Biochemist: The target is the cobalt import ATP-binding protein CbiO from Enterobacteriaceae.

Target sequence: MAEDEIARRIDDALTLVDAQHFRRQPIQCLSHGQKKRVAIAGALVLRARYLLLDEPTAGLDPSGRTQMIDIIKRIVAQGNHVVISSHDIDLIYEVSDTVYVLRRGEVLAEGTPGEVFAQRELIEQAGLSQPWLVKLHAELGLPLCKTEAEFFRRMREKGTV

Starting minibinder: GRKFVVVIETFPKKNYEDDVEKIEEEVEELIEEFEEEYDDYDSEIKVLIFADENFIFYAIVFFSDDDDDDELSGRELVNLMIKIRKVFKRVLQ

Co-folded model of the target and the binder:
Amino acid sequence: MAEDEIARRIDDALTLVDAQHFRRQPIQCLSHGQKKRVAIAGALVLRARYLLLDEPTAGLDPSGRTQMIDIIKRIVAQGNHVVISSHDIDLIYEVSDTVYVLRRGEVLAEGTPGEVFAQRELIEQAGLSQPWLVKLHAELGLPLCKTEAEFFRRMREKGTV
Amino acid sequence: GRKFVVVIETFPKKNYEDDVEKIEEEVEELIEEFEEEYDDYDSEIKVLIFADENFIFYAIVFFSDDDDDDELSGRELVNLMIKIRKVFKRVLQ
Repeated sequence: MAEDEIARRIDDALTLVDAQHFRRQPIQCLSHGQKKRVAIAGALVLRARYLLLDEPTAGLDPSGRTQMIDIIKRIVAQGNHVVISSHDIDLIYEVSDTVYVLRRGEVLAEGTPGEVFAQRELIEQAGLSQPWLVKLHAELGLPLCKTEAEFFRRMREKGTV
Repeated sequence: GRKFVVVIETFPKKNYEDDVEKIEEEVEELIEEFEEEYDDYDSEIKVLIFADENFIFYAIVFFSDDDDDDELSGRELVNLMIKIRKVFKRVLQ
């Protein structure tokens, strides 16, 4: 690989994970969230097609969590596939195309977030809670929304009548 | 929508920093076994593990020299993640 092509791939990867400002810093100077983003950039330089991330938002403050979610969305938009594990059920509901629910290493369910998380008994069997937006739909009969923004938009429209 | 495969499993979290080398060795063995089972993929798999006192983060990187290589299914990726999580669970208990 030509040196100028390698440098360009490094620049592109660092930009994608919002780490272009840290390229010259020692790793010991980086926060935990910055270290995670640099690690992901390294994988992207290697032309990774699949990234499996275990608990990618663990230990991040709210702004770091939001940033990691945005980075994951950008990685997928570039054509890469991302598999994440998480106990953050509302995050999973927001970002997933397909959900696998596991218990003791076995797949209890597979499907879209809406299909899987609507199965209250199955989710409880896995030791999990339903996402907040799913609970609103299931318990109160309110519209099933993918995001909080969509939910509040619909509620404001309904309330103004 | 975007295509994500998300694995959800409940187990206690622990400080992983002291066990990273052991986990890396066992995960590398799993990757070698996985590559042998799926030898007809012209691809290389690497595991990037990053851990400190309070957190562990890992990325499993599947890469290929050719952009039109066969794709792994979501089930294959989940099965690999299940095996790797079993290593973490075994080593950290």

Every structure and outcome here is computed rather than measured.

The first candidate is F57N. Binder F57, on strand 3, rests against target A39, I40 and L53. What happens?

Structural biologist: It ranks worse, so the starting design remains the current lead. No reliable pose emerges for the mutant. In this starting arrangement, asparagine may be a poor substitute for the ring against those nonpolar residues.

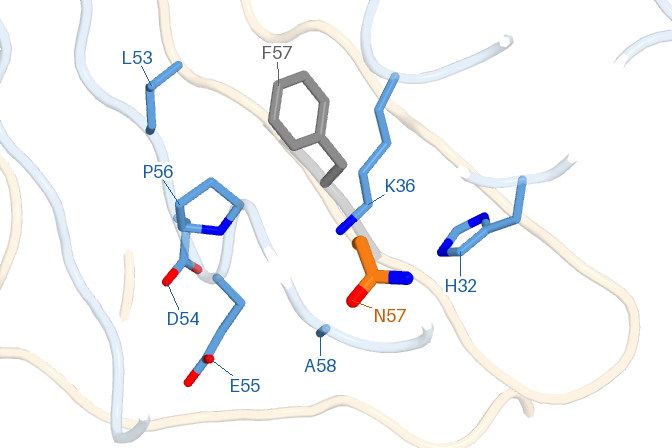
F57N near target K36, L53 and D54, with the old side chain gray, the new one orange and target residues blue. Throughout, dashed lines are the polar contacts of just the one model drawn; the text counts only contacts that most of the models share.

Biochemist: Next is V5A in strand 1. The valine pairs backbones with target V82 and I84 and contacts V83 and Y100.

Structural biologist: This ranks better and becomes the current lead. A5 pairs with target T98 and Y100 instead and sits against I92, so the strand has changed register. Binder E9 loses its hydrogen bond to target H87, and binder F50 its packing on target K35. The small methyl group probably suits the new register.

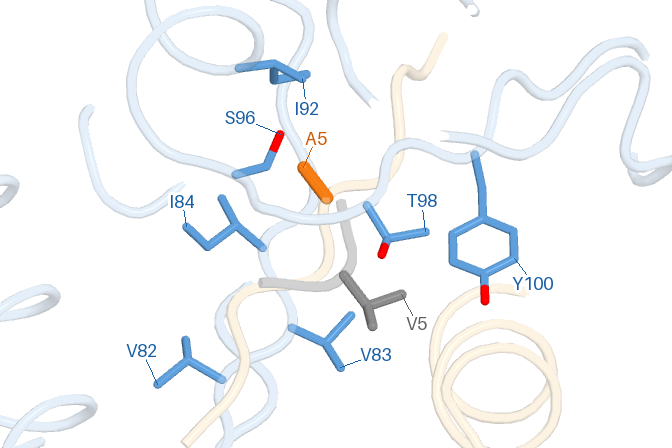
V5A with target V82, I84, I92, T98 and Y100.

Biochemist: What about D52Y with S64Q? Binder D52, on strand 2, grazes target H32 and K35, while loop residue S64 has no consistent partner.

Structural biologist: The pair ranks far worse and is dropped. Its pose is too uncertain to read. Trading an acid for a bulky ring near a histidine and a lysine could be costly, but the two mutations cannot be separated.

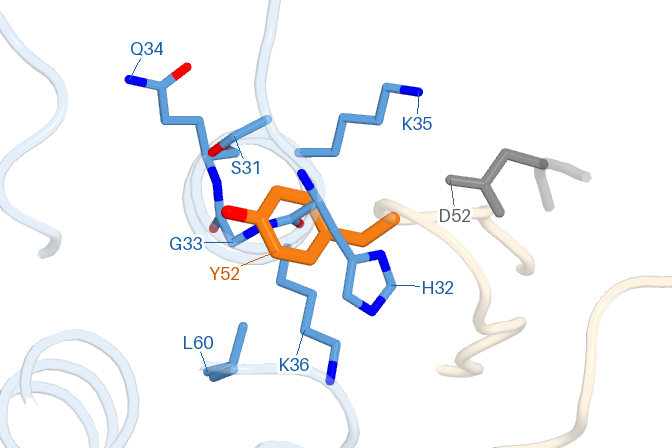
D52Y near target H32, K35 and K36, with the variant laid onto the earlier design's pose.

Biochemist: Now I8A, I60A and V61I. Binder I8, just past strand 1, touches target S85. On strand 3, I60 meets target L52 and V61 meets target A48.

Structural biologist: Together they rank better, and all three carry forward. A8 pairs its backbone with target S86, while A60 only brushes target Y50, and I61 target A48 and Y50. Binder A5 and M81 both gain contact with target I84. Less bulk at 8 and 60 may let the chains settle together, though no single mutation can take the credit.

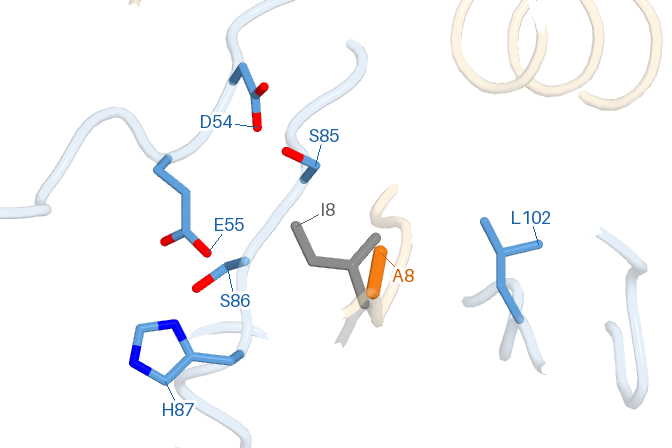
I8A beside target S85, S86 and H87.

Biochemist: How do F57S and Y58L fare? In the current lead, binder F57 only skims target L53 and D54, and Y58 skims target L52 and L53.

Structural biologist: They rank better, giving a new lead. S57 hydrogen bonds to target K36 and contacts E55, and L58 pairs backbones with target D54. Binder F50 and F55 pick up target K36 and A58 respectively, although some contacts go, including binder D52's hydrogen bond to target H32. Two underused rings apparently give way to better polar contacts. Unlike F57N, this change comes with a partner and on an altered background, so serine alone is untested.

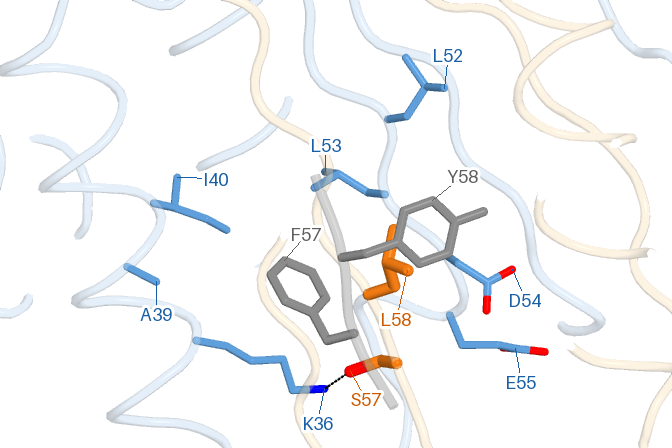
F57S and Y58L with target K36, L53, D54 and E55.

Biochemist: Then E9K, at a binder loop position with no lasting target contact?

Structural biologist: It ranks far worse and is set aside. K9 just reaches target A126 and G127, and binder A8 stops packing against target S86. A positive charge may be unwelcome near target R103 and R104, but the contacts do not establish that.

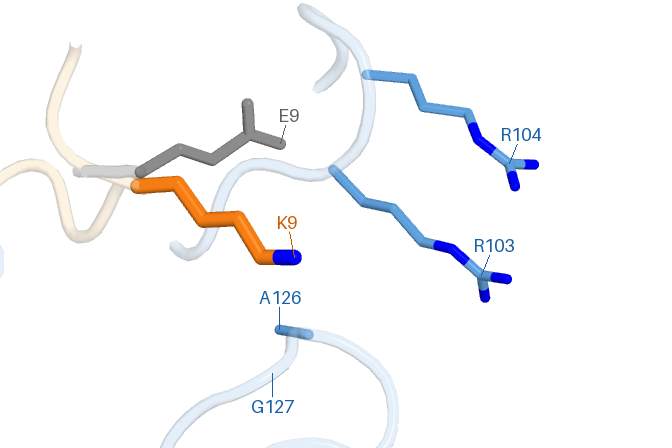
E9K with target R103, R104, A126 and G127.

Biochemist: D69E lengthens an acidic side chain in a binder loop, where the aspartate lightly touches target R49. What follows?

Structural biologist: The candidate ranks far worse, so D69 stays. The glutamate finds no stable partner. Binder E71 loses a hydrogen bond to target H81 and binder M81 leaves target L53, while other contacts form, such as binder R85 with target S85. These mixed changes do not explain so large a drop.

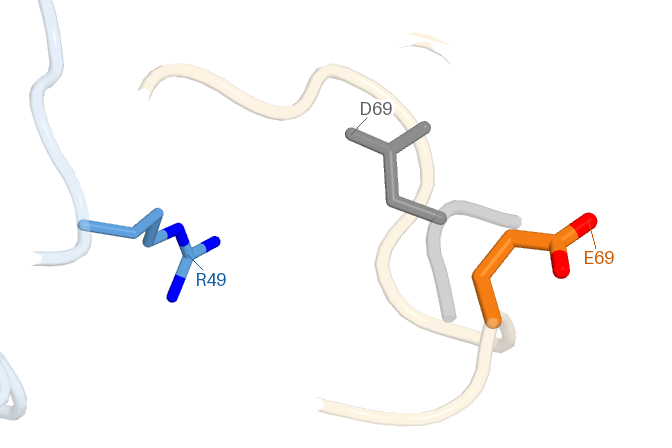
D69E near target R49.

Biochemist: Take L48R with L72N. Binder L48, on strand 2, lies against target A39. Loop residue L72 packs against target Y50 and hydrogen bonds to it through the backbone.

Structural biologist: That combination ranks far worse, and neither mutation is kept. R48 still reaches target A39, but N72 lets go of target Y50, and binder D52 and E71 lose contacts with target H32 and H81 respectively. Losing the leucine against the tyrosine ring is a plausible cause, as is placing a charge beside the alanine.

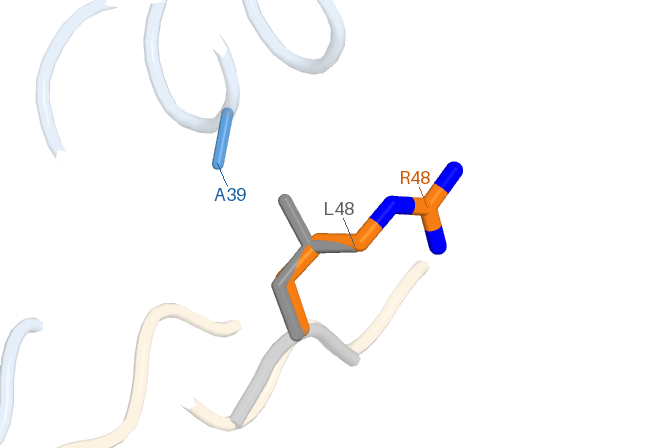
L48R next to target A39.

Biochemist: And I61V with D69K? Binder I61 now contacts target A43, and D69 has its faint contact with target R49.

Structural biologist: This ranks far worse, leaving the lead unchanged. V61 touches target A43 and A48, and binder F88 gains target D54, but K69 holds on to nothing. Since D69E also fares badly, I suspect position 69, perhaps because aspartate shapes the loop. The valine could contribute too.

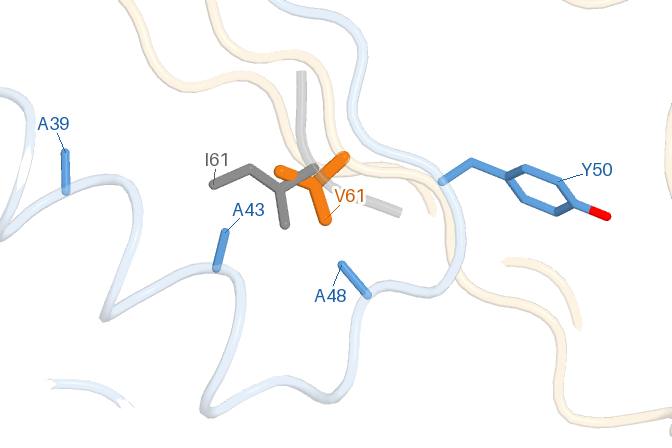
I61V with target A39, A43, A48 and Y50.

Biochemist: Next come I56A and F63Y, both on strand 3. Binder I56 grazes target D54, E55 and A58, while F63 nestles against target A43, L46 and A48.

Structural biologist: The result ranks worse and is not carried forward. A56 merely brushes target D54, and Y63 leaves its patch for a glancing contact with target R47. Binder S57 also loses its packing on target E55. The added hydroxyl may fit that nonpolar patch poorly, though I56A could share the blame.

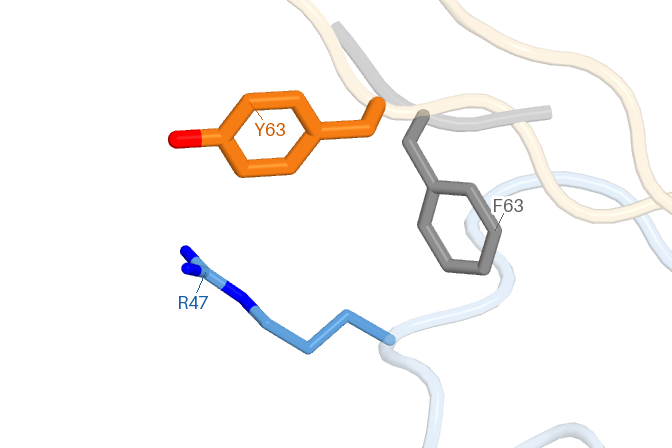
F63Y near target R47, with the old binder laid onto the new pose.

Biochemist: What of V7L with A59F? Binder V7, on strand 1, sits among target I89, I92, F117 and L128 and pairs backbones with Y100. A59, on strand 3, hardly reaches target L52 and L53.

Structural biologist: This candidate ranks better and takes over as the current lead. L7 keeps the valine's contacts, adds target H87 and V101, and also pairs with L102. F59 spreads across target K36, I40, L53 and P56. Binder E9 now contacts target R103 and hydrogen bonds to the backbone of R104, although binder R2 and E71 lose contacts with target H81. Both larger side chains seem to fill spare room, but their shares are unknown.

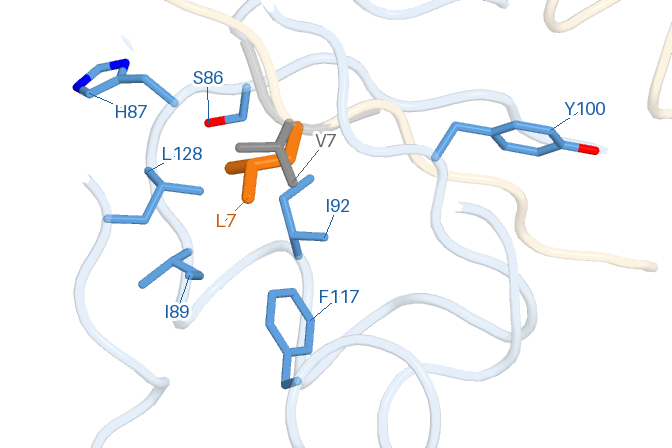
V7L among target H87, I89, I92, Y100, F117 and L128.

Biochemist: Now A5I and L80Y. Binder A5 touches target I92 and pairs with T98 and Y100, and L80, on helix 2, leans on target L52.

Structural biologist: They rank worse, so both are discarded. I5 pairs with target I84 and contacts V83 and L102, resembling the original valine's register, and binder K3 loses its backbone pairing with target D97. Y80 barely meets target L52. Valine and isoleucine both suggest that a branched side chain at 5 shifts the strand, though the tyrosine may also cost something.

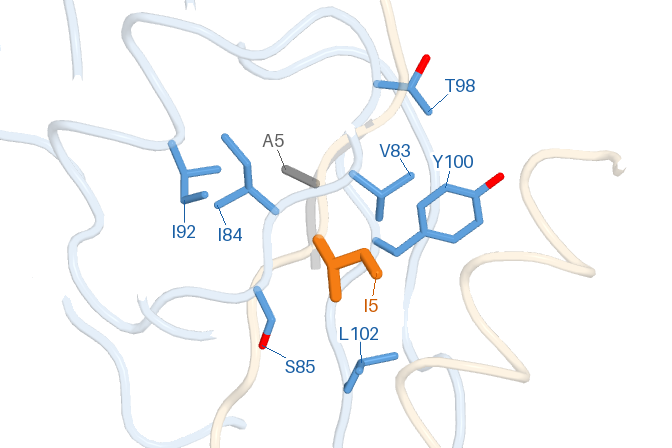
A5I with target V83, I84, I92, T98, Y100 and L102.

Biochemist: Consider F50Y, F62L and F63G. Binder F50, on strand 2, covers target K35, K36 and A39. F62 pairs backbones with target R49 and Y50 and packs against Y50 and L52, while F63 occupies the patch of target A43, L46 and A48.

Structural biologist: The trio ranks far worse, and the lead stands. Y50 of the binder retains only target K35. L62 preserves the old contacts, but G63 just skims target R47, A48 and R49. Lost packing at 50 and 63 is the likeliest reason, and glycine may also loosen the strand.

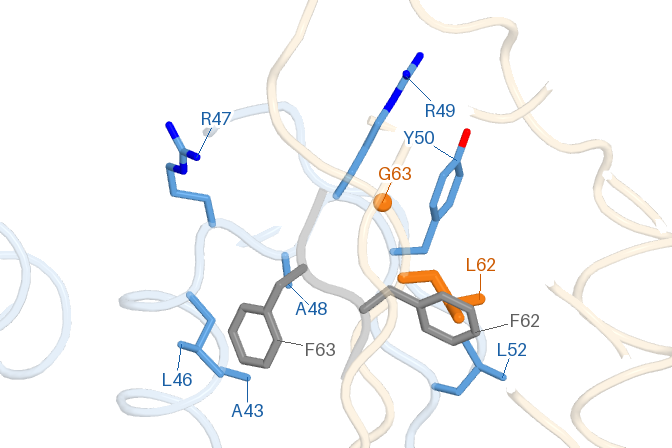
F62L and F63G with target A43, L46, A48, R49, Y50 and L52.

Biochemist: How about L72I, where the binder's leucine has both packing and a backbone hydrogen bond with target Y50?

Structural biologist: It ranks worse, so leucine stays. I72 keeps both interactions, yet binder D52 loses target H32 and binder E9 stops packing against target R103. The local contacts do not account for this. Branching nearer the backbone might reshape the loop.

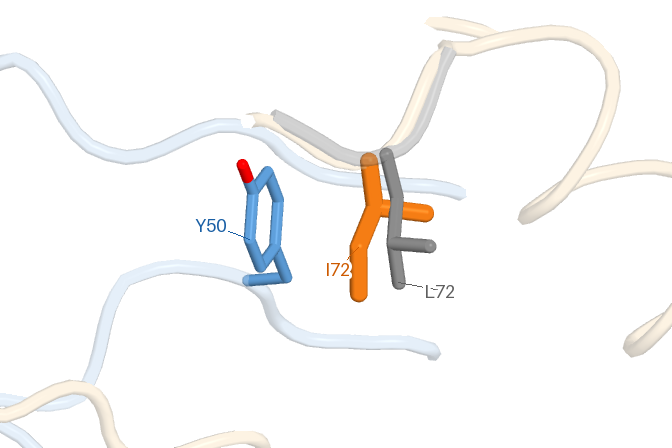
L72I beside target Y50.

Biochemist: Then A8N, D66Y and E71W, all in binder loops. A8 pairs backbones with target S86, D66 has no regular partner, and E71 grazes target Y50 and H81.

Structural biologist: These rank far worse and are left out. N8 keeps the pairing, Y66 brushes target R49, and W71 packs against target Y50 with a backbone hydrogen bond. However, binder E9 loses target R103 and R104, and binder F59 loses target P56. The added bulk may disturb the fit elsewhere, with no one mutation clearly responsible.

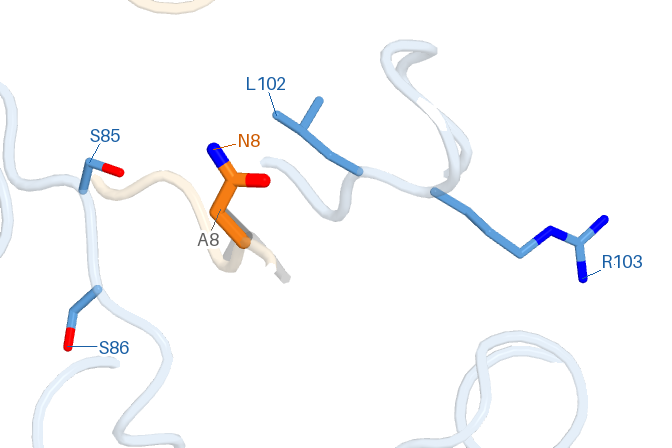
A8N with target S85, S86, L102 and R103.

Biochemist: Which design is best overall?

Structural biologist: The one from the V7L and A59F candidate, which also carries V5A, I8A, F57S, Y58L, I60A and V61I. It ranks far better than the start, and its interface is predicted with confidence.

Final sequence: GRKFAVLAETFPKKNYEDDVEKIEEEVEELIEEFEEEYDDYDSEIKVLIFADENFISLFAIFFSDDDDDDELSGRELVNLMIKIRKVFKRVLQ

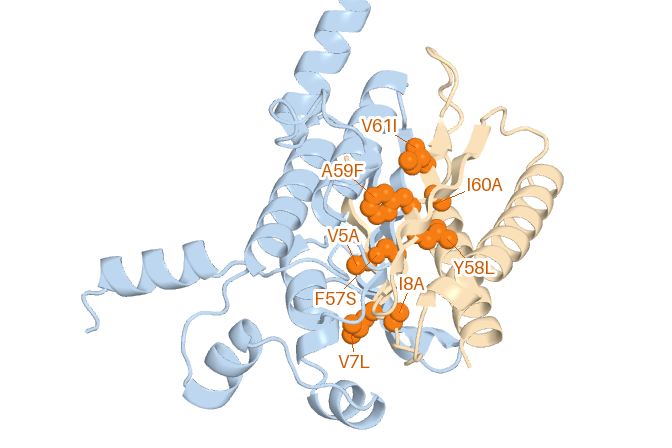
The whole final complex, with the target pale blue, the binder pale orange and side chains that differ from the start as orange spheres.

Biochemist: So what does this target want from a binder?

Structural biologist: The predictions favor extending its sheet through backbone pairing. Binder strand 1 runs between target V82 to S86 and D97 to L102, and strand 3 pairs along target R49 to D54. Binder helix 2 covers target L52, V83, Y100 and L102 with nonpolar side chains, while its R75 and R85 form salt bridges with target E110 and D54.

On the binder, they favor alanine at 5, leucine at 7 for the pocket of target I89, I92, F117 and L128, and leucine at 72 against target Y50. Mostly on evidence from combined mutations, they also favor small residues at 8 and 60, serine at 57 near target K36 with leucine at 58, and phenylalanine at 50, 59 and 63 along the target helix.

They argue against branching at binder position 5, lysine at 9 and replacing D69, even though that aspartate hardly touches the target. Candidates that add a hydroxyl at 50 or 63, remove the ring at 63, or put bulky aromatics at 52, 66, 71 or 80 also rank worse, though always with other mutations alongside.